# Tuning a nanobody against a RelE/ParE toxin

The starting design is a 123-residue nanobody (VHH) that lies across helices and a neighbouring strand of a type II toxin-antitoxin system RelE/ParE family toxin from Gammaproteobacteria. All structures and outcomes here are computed predictions, untested by experiment.

Target sequence: MSNDDTEYTFKPVNAQALKALRSLPEWVQVAFVHALDSVFYGVDPGMPIVHLTSIGPGVVELKINGRPAYRCVYRSKAPGQVDLLHAFVKTCQGPDKKNMATATSRYKLL

Starting nanobody: QLQLVETGGGLVKPGGSLRLSCVVSGFSVYNSIMAWVRQAPGKELEWVSTIVASFELSYYEDSVRGRFTISTDNAKNTLYLQMSSLKPEDTAVYYCARSSGPYSPDPDGFDPWGQGTQVTVSS

Predicted structure:
């Protein structure tokens, strides 16, 4: 049944979101992209997450812990739909208001 | 039924060029993480290059960086590897594959696989 009009999305929301991901070390980019691919197919991303419900439904933060630590924020409401919103180096010990504001701003583009 | 068919291999002199093609059916190249891997006679599989077409990202093993270019034609659901400045050590069977796990030279992280195409670089 290929007449389903479900739109498949597996992409950054815009060029700035892509640039943010590209600014991270290559191994981090690869790890996050593989996690996003798992989410696209409805599979557990295989790393710690946080649901960012204050930004919007389906918004999730992927976490690579360590020194430094890295974060990746995406929106997915169903399998086959993943939009990358933001990616960044975690530089503070608590909520990162600047990066959350960036993710919120890009969520509004959806 | 997922299917990947590689073509474009052959015999070429050092310094020459070849373009490998991989026609994919059963899944979308655009929405997938795709890779080229190779195996020289008597050696283990070696990751060559990865493309994440929808993210406009491409990655290369150090020995091929600057000489090989991975690309896709999403309308034809086809993956390419443009190889230039070929060296005898590039001689191998080349496979296209979909990544199914963490990015790694480990061949168990790719499923499905094509049947491969032979590239021989020799004077």
């Amino acid at each position: 049944m290929s007449n389903d009009d479900t739109e498949y999305t597996f992409k950054p929301v815009n060029a700035q979101a892509l640039k943010a991901l590209r600014s991270l070390p290559e191994w981090v980019q690869v790890a996050f992209v593989h996690a996003l691919d798992s989410v696209f197919y409805g599979v557990d991303p295989g790393m710690p997450i946080v649901h960012l419900t204050s930004i919007g439904p389906g918004v999730v933060e992927l976490k690579i812990n360590g020194r430094p630590a890295y974060r990746c924020v995406y929106r997915s409401k169903a399998p086959g739909q993943v939009d990358l919103l933001h990616a960044f180096v975690k530089t503070c010990q608590g909520p990162d208001k600047k990066n959350m504001a960036t993710a919120t701003s890009r969520y509004k583009l959806l | 039924q997922l299917q990947l068919v590689e073509t474009g291999g052959g015999l070429v002199k050092p310094g020459g060029s070849l373009r490998l093609s991989c026609v994919v059916s059963g899944f979308s190249v655009y929405n997938s993480i795709m890779a080229w891997v190779r195996q020289a006679p008597g050696k283990e599989l070696e990751w060559v290059s990865t493309i994440v077409a929808s993210f406009e990202l491409s990655y290369y093993e150090d020995s091929v960086r600057g000489r090989f270019t991975i690309s896709t034609d999403n309308a034809k659901n086809t993956l390419y590897l443009q190889m230039s400045s070929l060296k005898p050590e590039d001689t191998a069977v080349y496979y296209c594959a979909r990544s199914s796990g963490p990015y790694s030279p480990d061949p168990d992280g790719f499923d499905p696989w094509g049947q491969g195409t032979q590239v021989t670089v020799s004077s």

Numbering is sequential along each chain, not by an antibody scheme, and residues are the binder's unless assigned to the target.

CDR2 supplies most of the interface. Phe55 nestles among target Phe10, Lys11, Pro12, Leu21, Leu36 and Leu84, while Ser54 hydrogen-bonds to the backbone of target Phe10, and Tyr59 to target Gln29. Ile33 in CDR1 rests on a target helix, and the backbone of Gly101 in CDR3 bonds to target His34. Each variant is made from the incumbent, the best design so far.

## 1. I33V and L57T

Ile33 sits against target Val33, His34 and Asp37, and Leu57 against target Arg22. The variant comes out far behind in the prediction, with no reliable pose. Both changes trim hydrophobic surface, so either could be responsible.

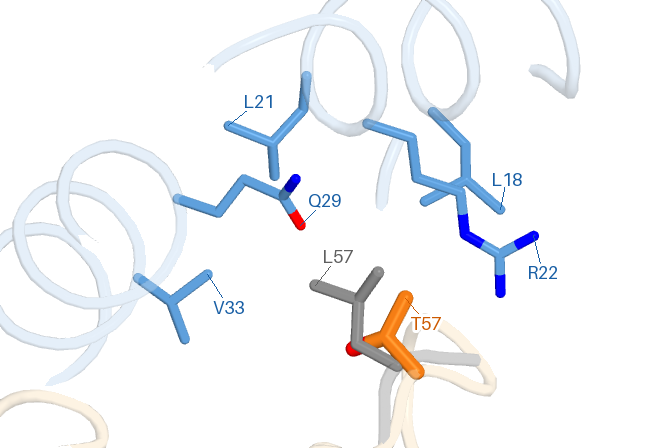
L57T on the earlier pose near target Leu18 and Arg22, with the old side chain gray, the new one orange and target residues blue. Throughout, dashed lines are the polar contacts of just the one model drawn; the text goes by what most predictions agree on, which may be fewer bonds.

## 2. L57D and R98Y

Leu57 leans on target Arg22, while Arg98 grazes target Tyr41. Predicted affinity is much lower, and the binder cannot be placed with confidence. Putting an acid near an arginine apparently does not ensure a gain, though R98Y clouds the comparison.

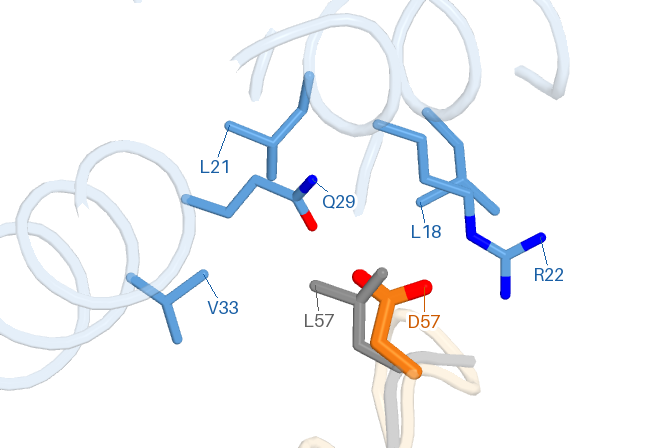
L57D on the earlier pose, beside target Leu18 and Arg22.

## 3. Y103I and D106G

Tyr103 contacts target Val30, and Asp106 has no stable target partner. The predicted effect is positive, and this becomes the incumbent. Ile103 lies against target His34, Gly106 stays out of contact, and Arg98 gains a hydrogen bond to target Tyr41. CDR3 may settle better, through either change.

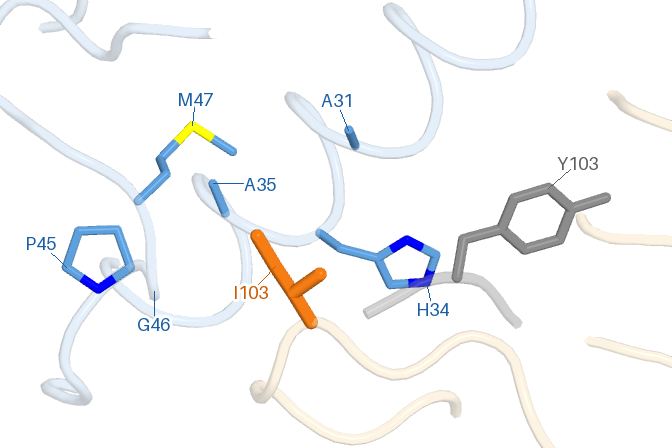
Y103I near target His34, with the old binder laid onto the new pose.

## 4. S28H and L57Y

Ser28 is off the interface, and Leu57 now meets target Leu18 as well as Arg22. This pair is expected to hurt badly. No convincing pose emerges; tyrosine may be too bulky here, but its effect is not isolated.

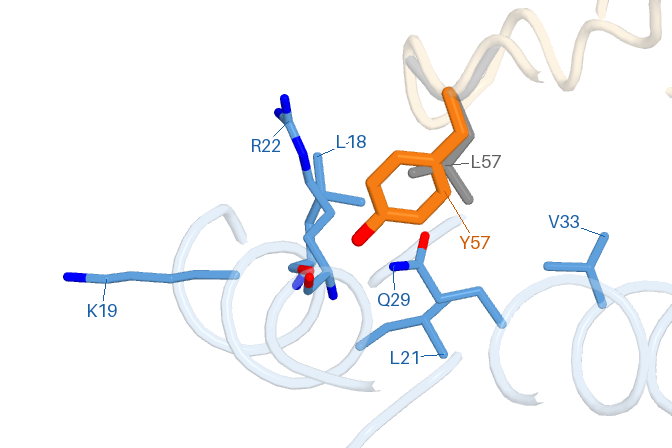
L57Y on the earlier pose, near target Leu18, Lys19 and Arg22.

## 5. N31D and E56S

Asn31 brushes target Tyr8, Phe10 and Phe40, and Glu56 now only skims target Leu18 and Arg22. The variant is predicted to bind far more weakly. Its placement is uncertain, and such light contacts do not explain the loss.

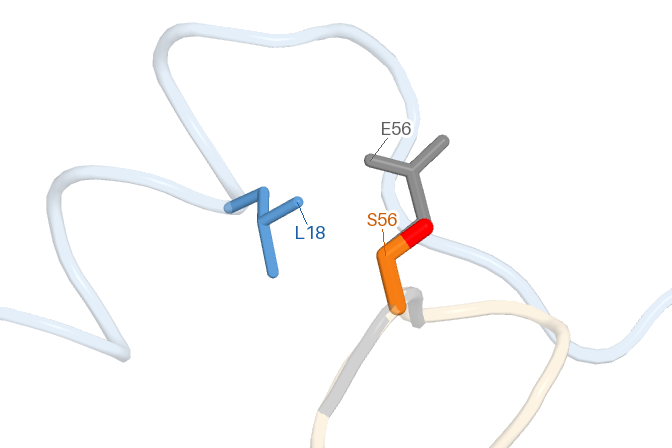
E56S on the earlier pose, beside target Leu18.

## 6. S28H and Y59M

Ser28 makes no lasting contact, whereas Tyr59 covers target Glu26, Gln29 and Val30 and hydrogen-bonds to that glutamine. The predicted effect is strongly negative. The pose shifts, Met59 meets target Val30 and His34, and Ile33 loses some packing. Methionine cannot replace the hydroxyl's bond, which plausibly contributes.

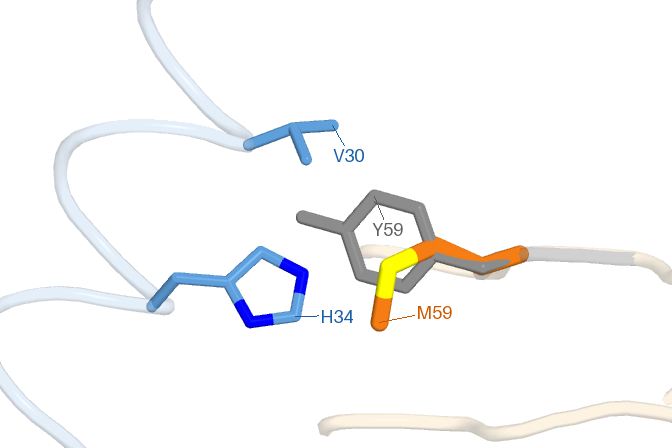
Y59M near target Val30 and His34, with the old binder laid onto the new pose.

## 7. S54I and P102T

Ser54 bonds to the backbone of target Phe10, and Pro102 just reaches target Ser38. The prediction puts this variant far behind. Ile54 lies along target Phe10, Lys11 and Pro12 without that bond, and Ser99 loses its own to target His34. Added packing may be poor compensation for these polar contacts.

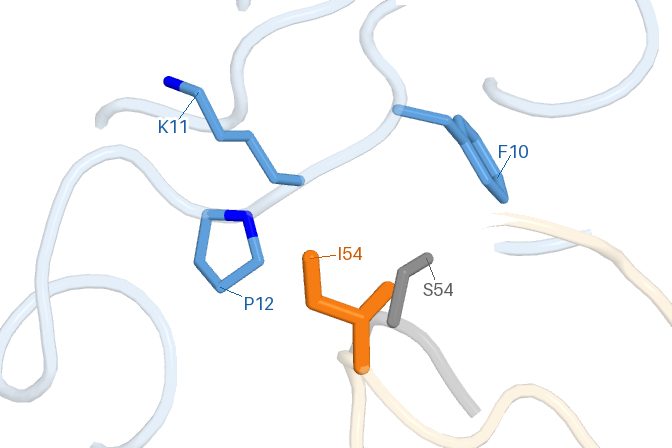
S54I beside target Phe10, Lys11 and Pro12.

## 8. L57I

Leu57 rests against target Leu18 and Arg22. With its isomer, predicted affinity is much lower. Ile57 keeps only the arginine; despite gains elsewhere, Ile33 loses packing and Tyr59 its bond to target Gln29. Shape seems to matter here: branching nearer the backbone probably spoils the fit.

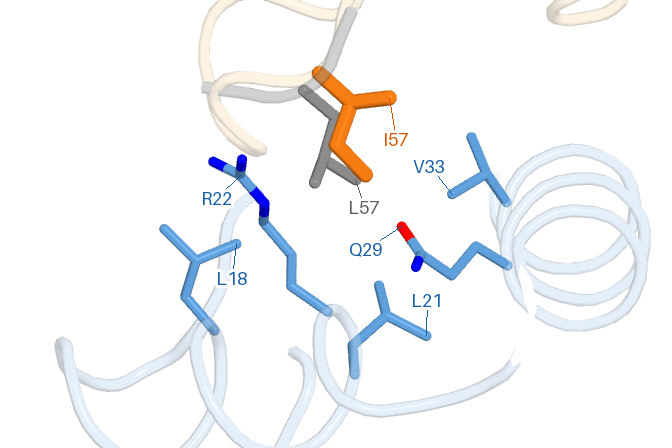
L57I among target Leu18, Leu21 and Arg22.

## 9. I33V and S104L

Ile33 contacts target Phe10, Val33, His34 and Asp37, while Ser104 has no steady partner. The changes are expected to hurt considerably. Binder Val33 retains only target Phe10 and Asp37, and Leu104 finds no contact. Lost packing or an exposed leucine could account for it.

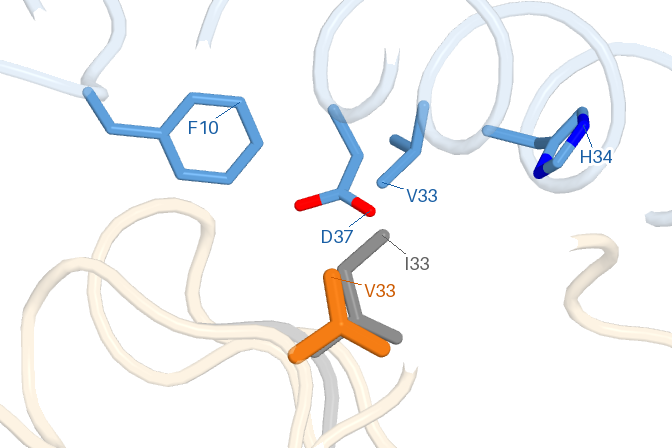
I33V against target Phe10, Val33, His34 and Asp37.

## 10. V52W and S54D

Val52 touches target Val33, and Ser54 bonds to the backbone of target Phe10. This variant falls far behind in the prediction and has no dependable pose. Tryptophan may crowd the site, while aspartate cannot donate a hydrogen bond as serine can.

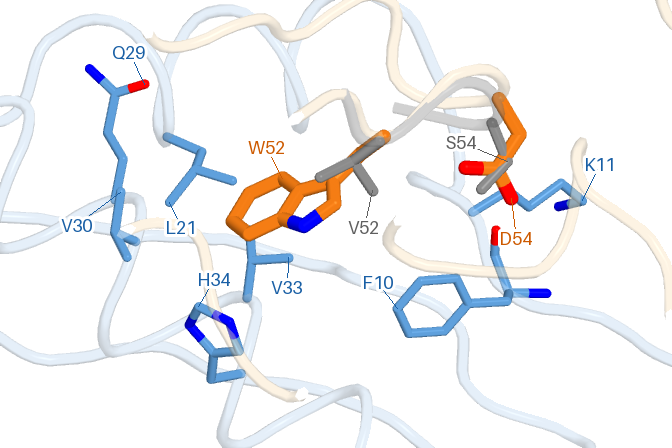
V52W and S54D on the earlier pose, near target Phe10, Lys11 and Val33.

## 11. S99G

Ser99 hydrogen-bonds to target His34. The variant is predicted to bind more weakly. Gly99 makes no stable contact, so the missing bond is the likely cost.

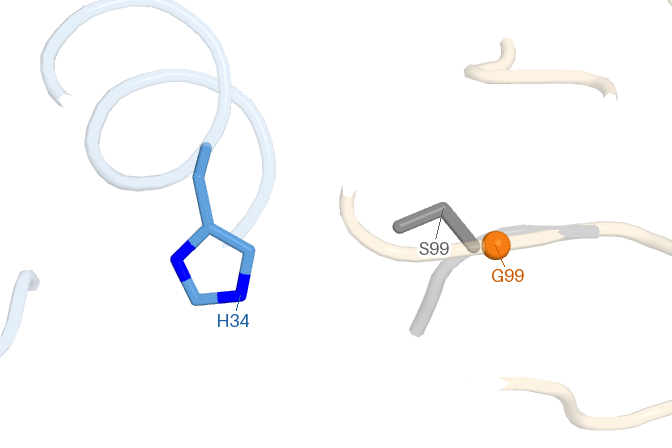
S99G beside target His34.

## 12. G26Q and F27H

Gly26 and Phe27 both graze target Met1. Predicted affinity is essentially unchanged, and the incumbent stays. Gln26 has no steady contact and His27 only brushes target Tyr41, suggesting that this edge contributes little.

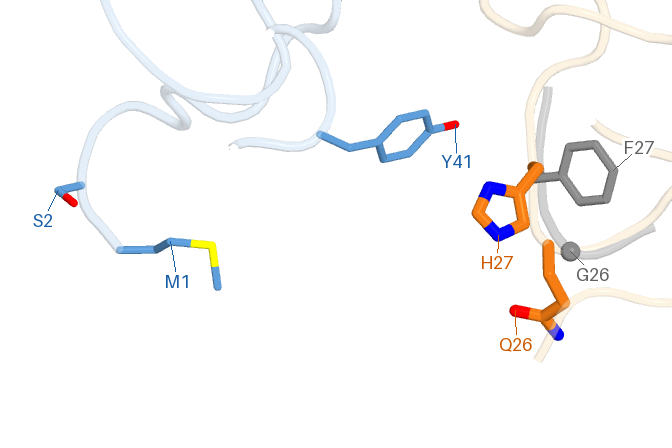
G26Q and F27H with target Met1, Ser2 and Tyr41.

## 13. L57Y and G101T

Leu57 lies on target Leu18 and Arg22, and Gly101 lightly meets target His34, Asp37 and Ser38. The predicted effect is sharply negative, leaving the pose unresolved. Suspicion again falls on Tyr57, although a side chain at 101 could also crowd the helix.

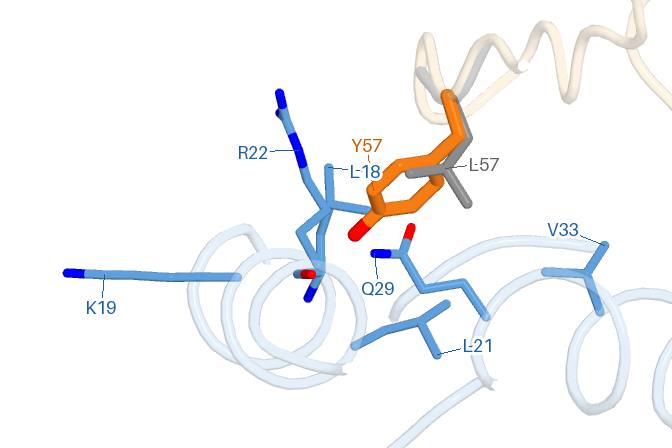
L57Y on the earlier pose, among target Leu18, Leu21 and Arg22.

## 14. G26Q and V52E

Gly26 scarcely reaches target Met1, while Val52 presses on target Val33. Much weaker binding is predicted, with no trustworthy pose. Since G26Q was tolerated in variant 12, a charge against a hydrophobic patch is the likelier cause.

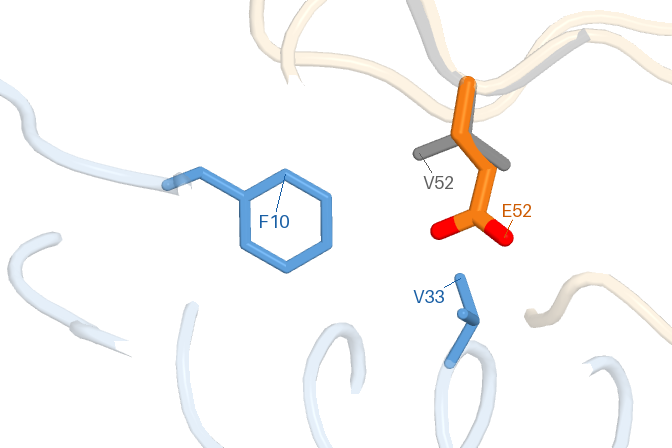
V52E on the earlier pose, facing target Phe10 and Val33.

## 15. I33V and S99G

Ile33 sits on target Phe10, Val33, His34 and Asp37, and Ser99 bonds to that histidine. The pair comes out ahead in the prediction, and both changes carry forward.

The pose shifts. Binder Val33 keeps those partners and adds a backbone hydrogen bond to target Asp37, while Gly99 touches only lightly. Asn31 meets target Phe40, Trp47 meets target Val30, and Ser32 replaces Arg98 in bonding to target Tyr41. S99G alone was unfavorable, as were earlier pairs containing I33V, so the two smaller residues probably permit this seating together.

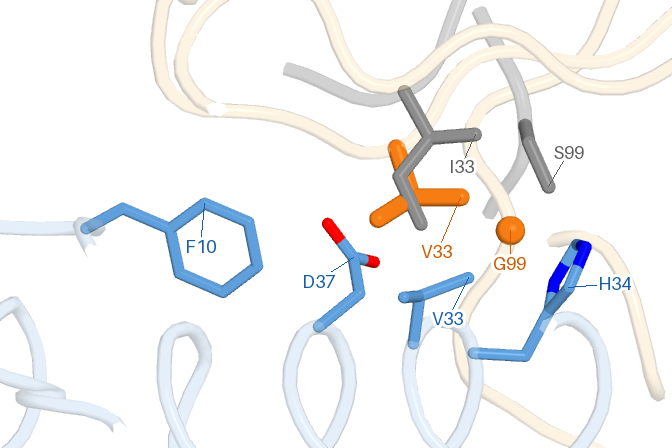
I33V and S99G with target Phe10, Val33, His34 and Asp37.

## 16. V52T and S54G

Val52 still contacts target Val33, and Ser54 the backbone of target Phe10. Predicted affinity is far lower. Thr52 only skims target Phe10 and Val33, and Gly54 loses the hydrogen bond, merely grazing target Tyr8. Either loss could loosen CDR2.

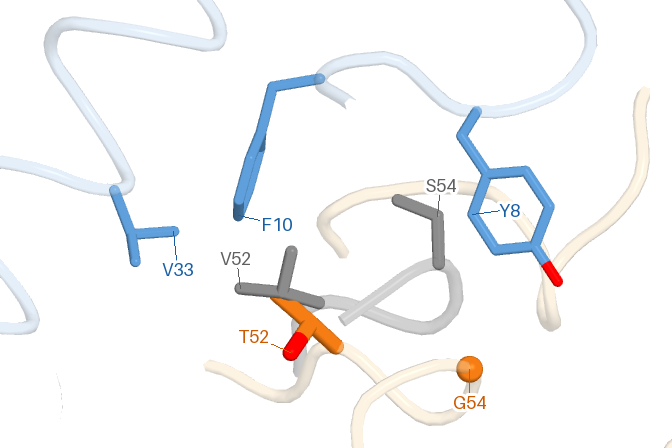
V52T and S54G near target Tyr8, Phe10 and Val33.

## 17. V33I and I103D

Binder Val33 holds target Phe10, Val33, His34 and Asp37; Ile103 currently has no stable contact. These changes are expected to hurt greatly. Ile33 keeps only target Phe10 and Asp37, without the backbone bond, and Asp103 brushes target His34. The pose moves and the recent Asn31, Ser32 and Trp47 contacts vanish, perhaps through added bulk, added charge or both.

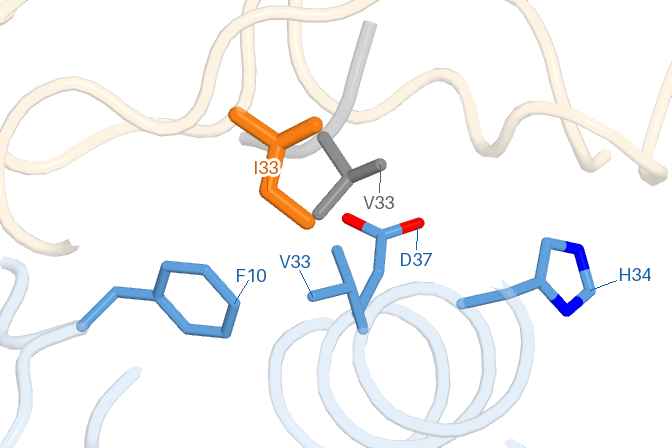
V33I against target Phe10, Val33, His34 and Asp37.

## 18. P107F

Pro107 has no sustained contact with the target. The variant is predicted to bind more tightly and becomes the incumbent. Phe107 makes none either, but Ile103 now engages target Val30 and His34, and Val52 reaches target Phe10. The effect looks indirect, possibly a reshaping of CDR3.

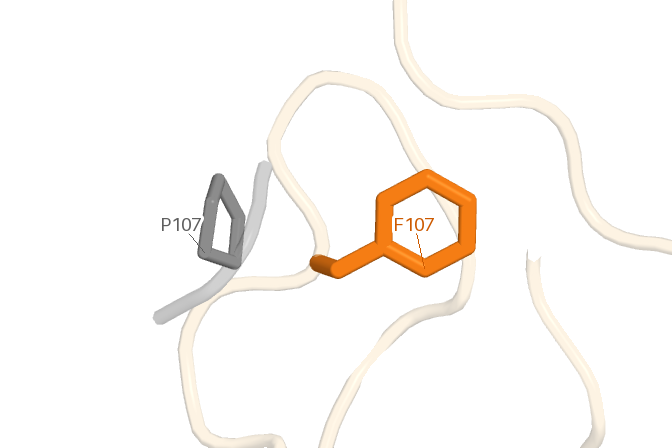
P107F with the old binder laid onto the new pose and no target residue close enough to draw.

## 19. V33S

Binder Val33 nestles against target Phe10, Val33, His34 and Asp37. The predicted effect is large and negative. Ser33 hydrogen-bonds to target Asp37 but loses the packing, and the pose shifts, shedding the Asn31, Ser32 and Trp47 contacts. Valine's methyl groups appear to steady the whole arrangement.

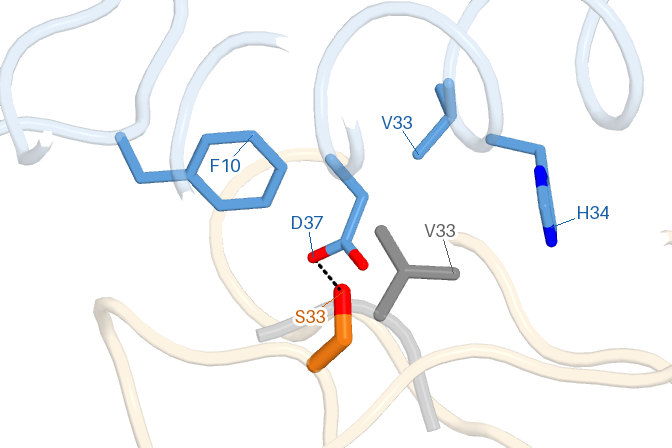
V33S beside target Phe10, Val33, His34 and Asp37.

## The resulting design and what the target wants

The overall best is variant 18, which carries I33V, S99G, Y103I, D106G and P107F. It comes out far ahead of the start in the prediction, with a confidently modelled interface.

Final nanobody: QLQLVETGGGLVKPGGSLRLSCVVSGFSVYNSVMAWVRQAPGKELEWVSTIVASFELSYYEDSVRGRFTISTDNAKNTLYLQMSSLKPEDTAVYYCARGSGPISPGFDGFDPWGQGTQVTVSS

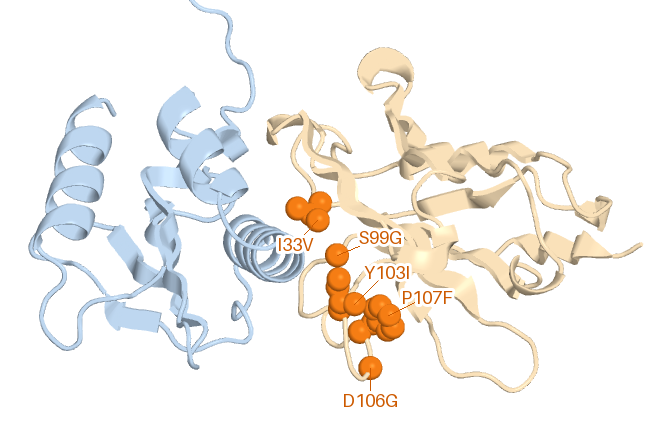
The final complex, with the target pale blue, the binder pale orange and side chains that differ from the start as orange spheres.

The predictions favor keeping CDR2 intact: a compact hydrophobic Val52 against target Phe10 and Val33, the Ser54 hydroxyl for the backbone of target Phe10, and leucine's particular shape at 57 against target Leu18 and Arg22. Tyr59 offers both a ring and a hydrogen bond to target Gln29. Phe55 looks like the aromatic anchor, though it was never varied.

Around target His34, Asp37 and Ser38, they favor a close approach by small residues. Binder Val33 pairs with Gly99, and the backbones of Gly99, Ser100 and Gly101 supply hydrogen bonds. Hydrophobic Ile103 covers target Val30 and His34, apparently supported by Phe107 from outside the interface.

They disfavor serine at 33 and even isoleucine at 57. Less certainly, because those changes came in pairs, they argue against bulk or polarity at 52 and against removing the hydroxyls at 54 and 59.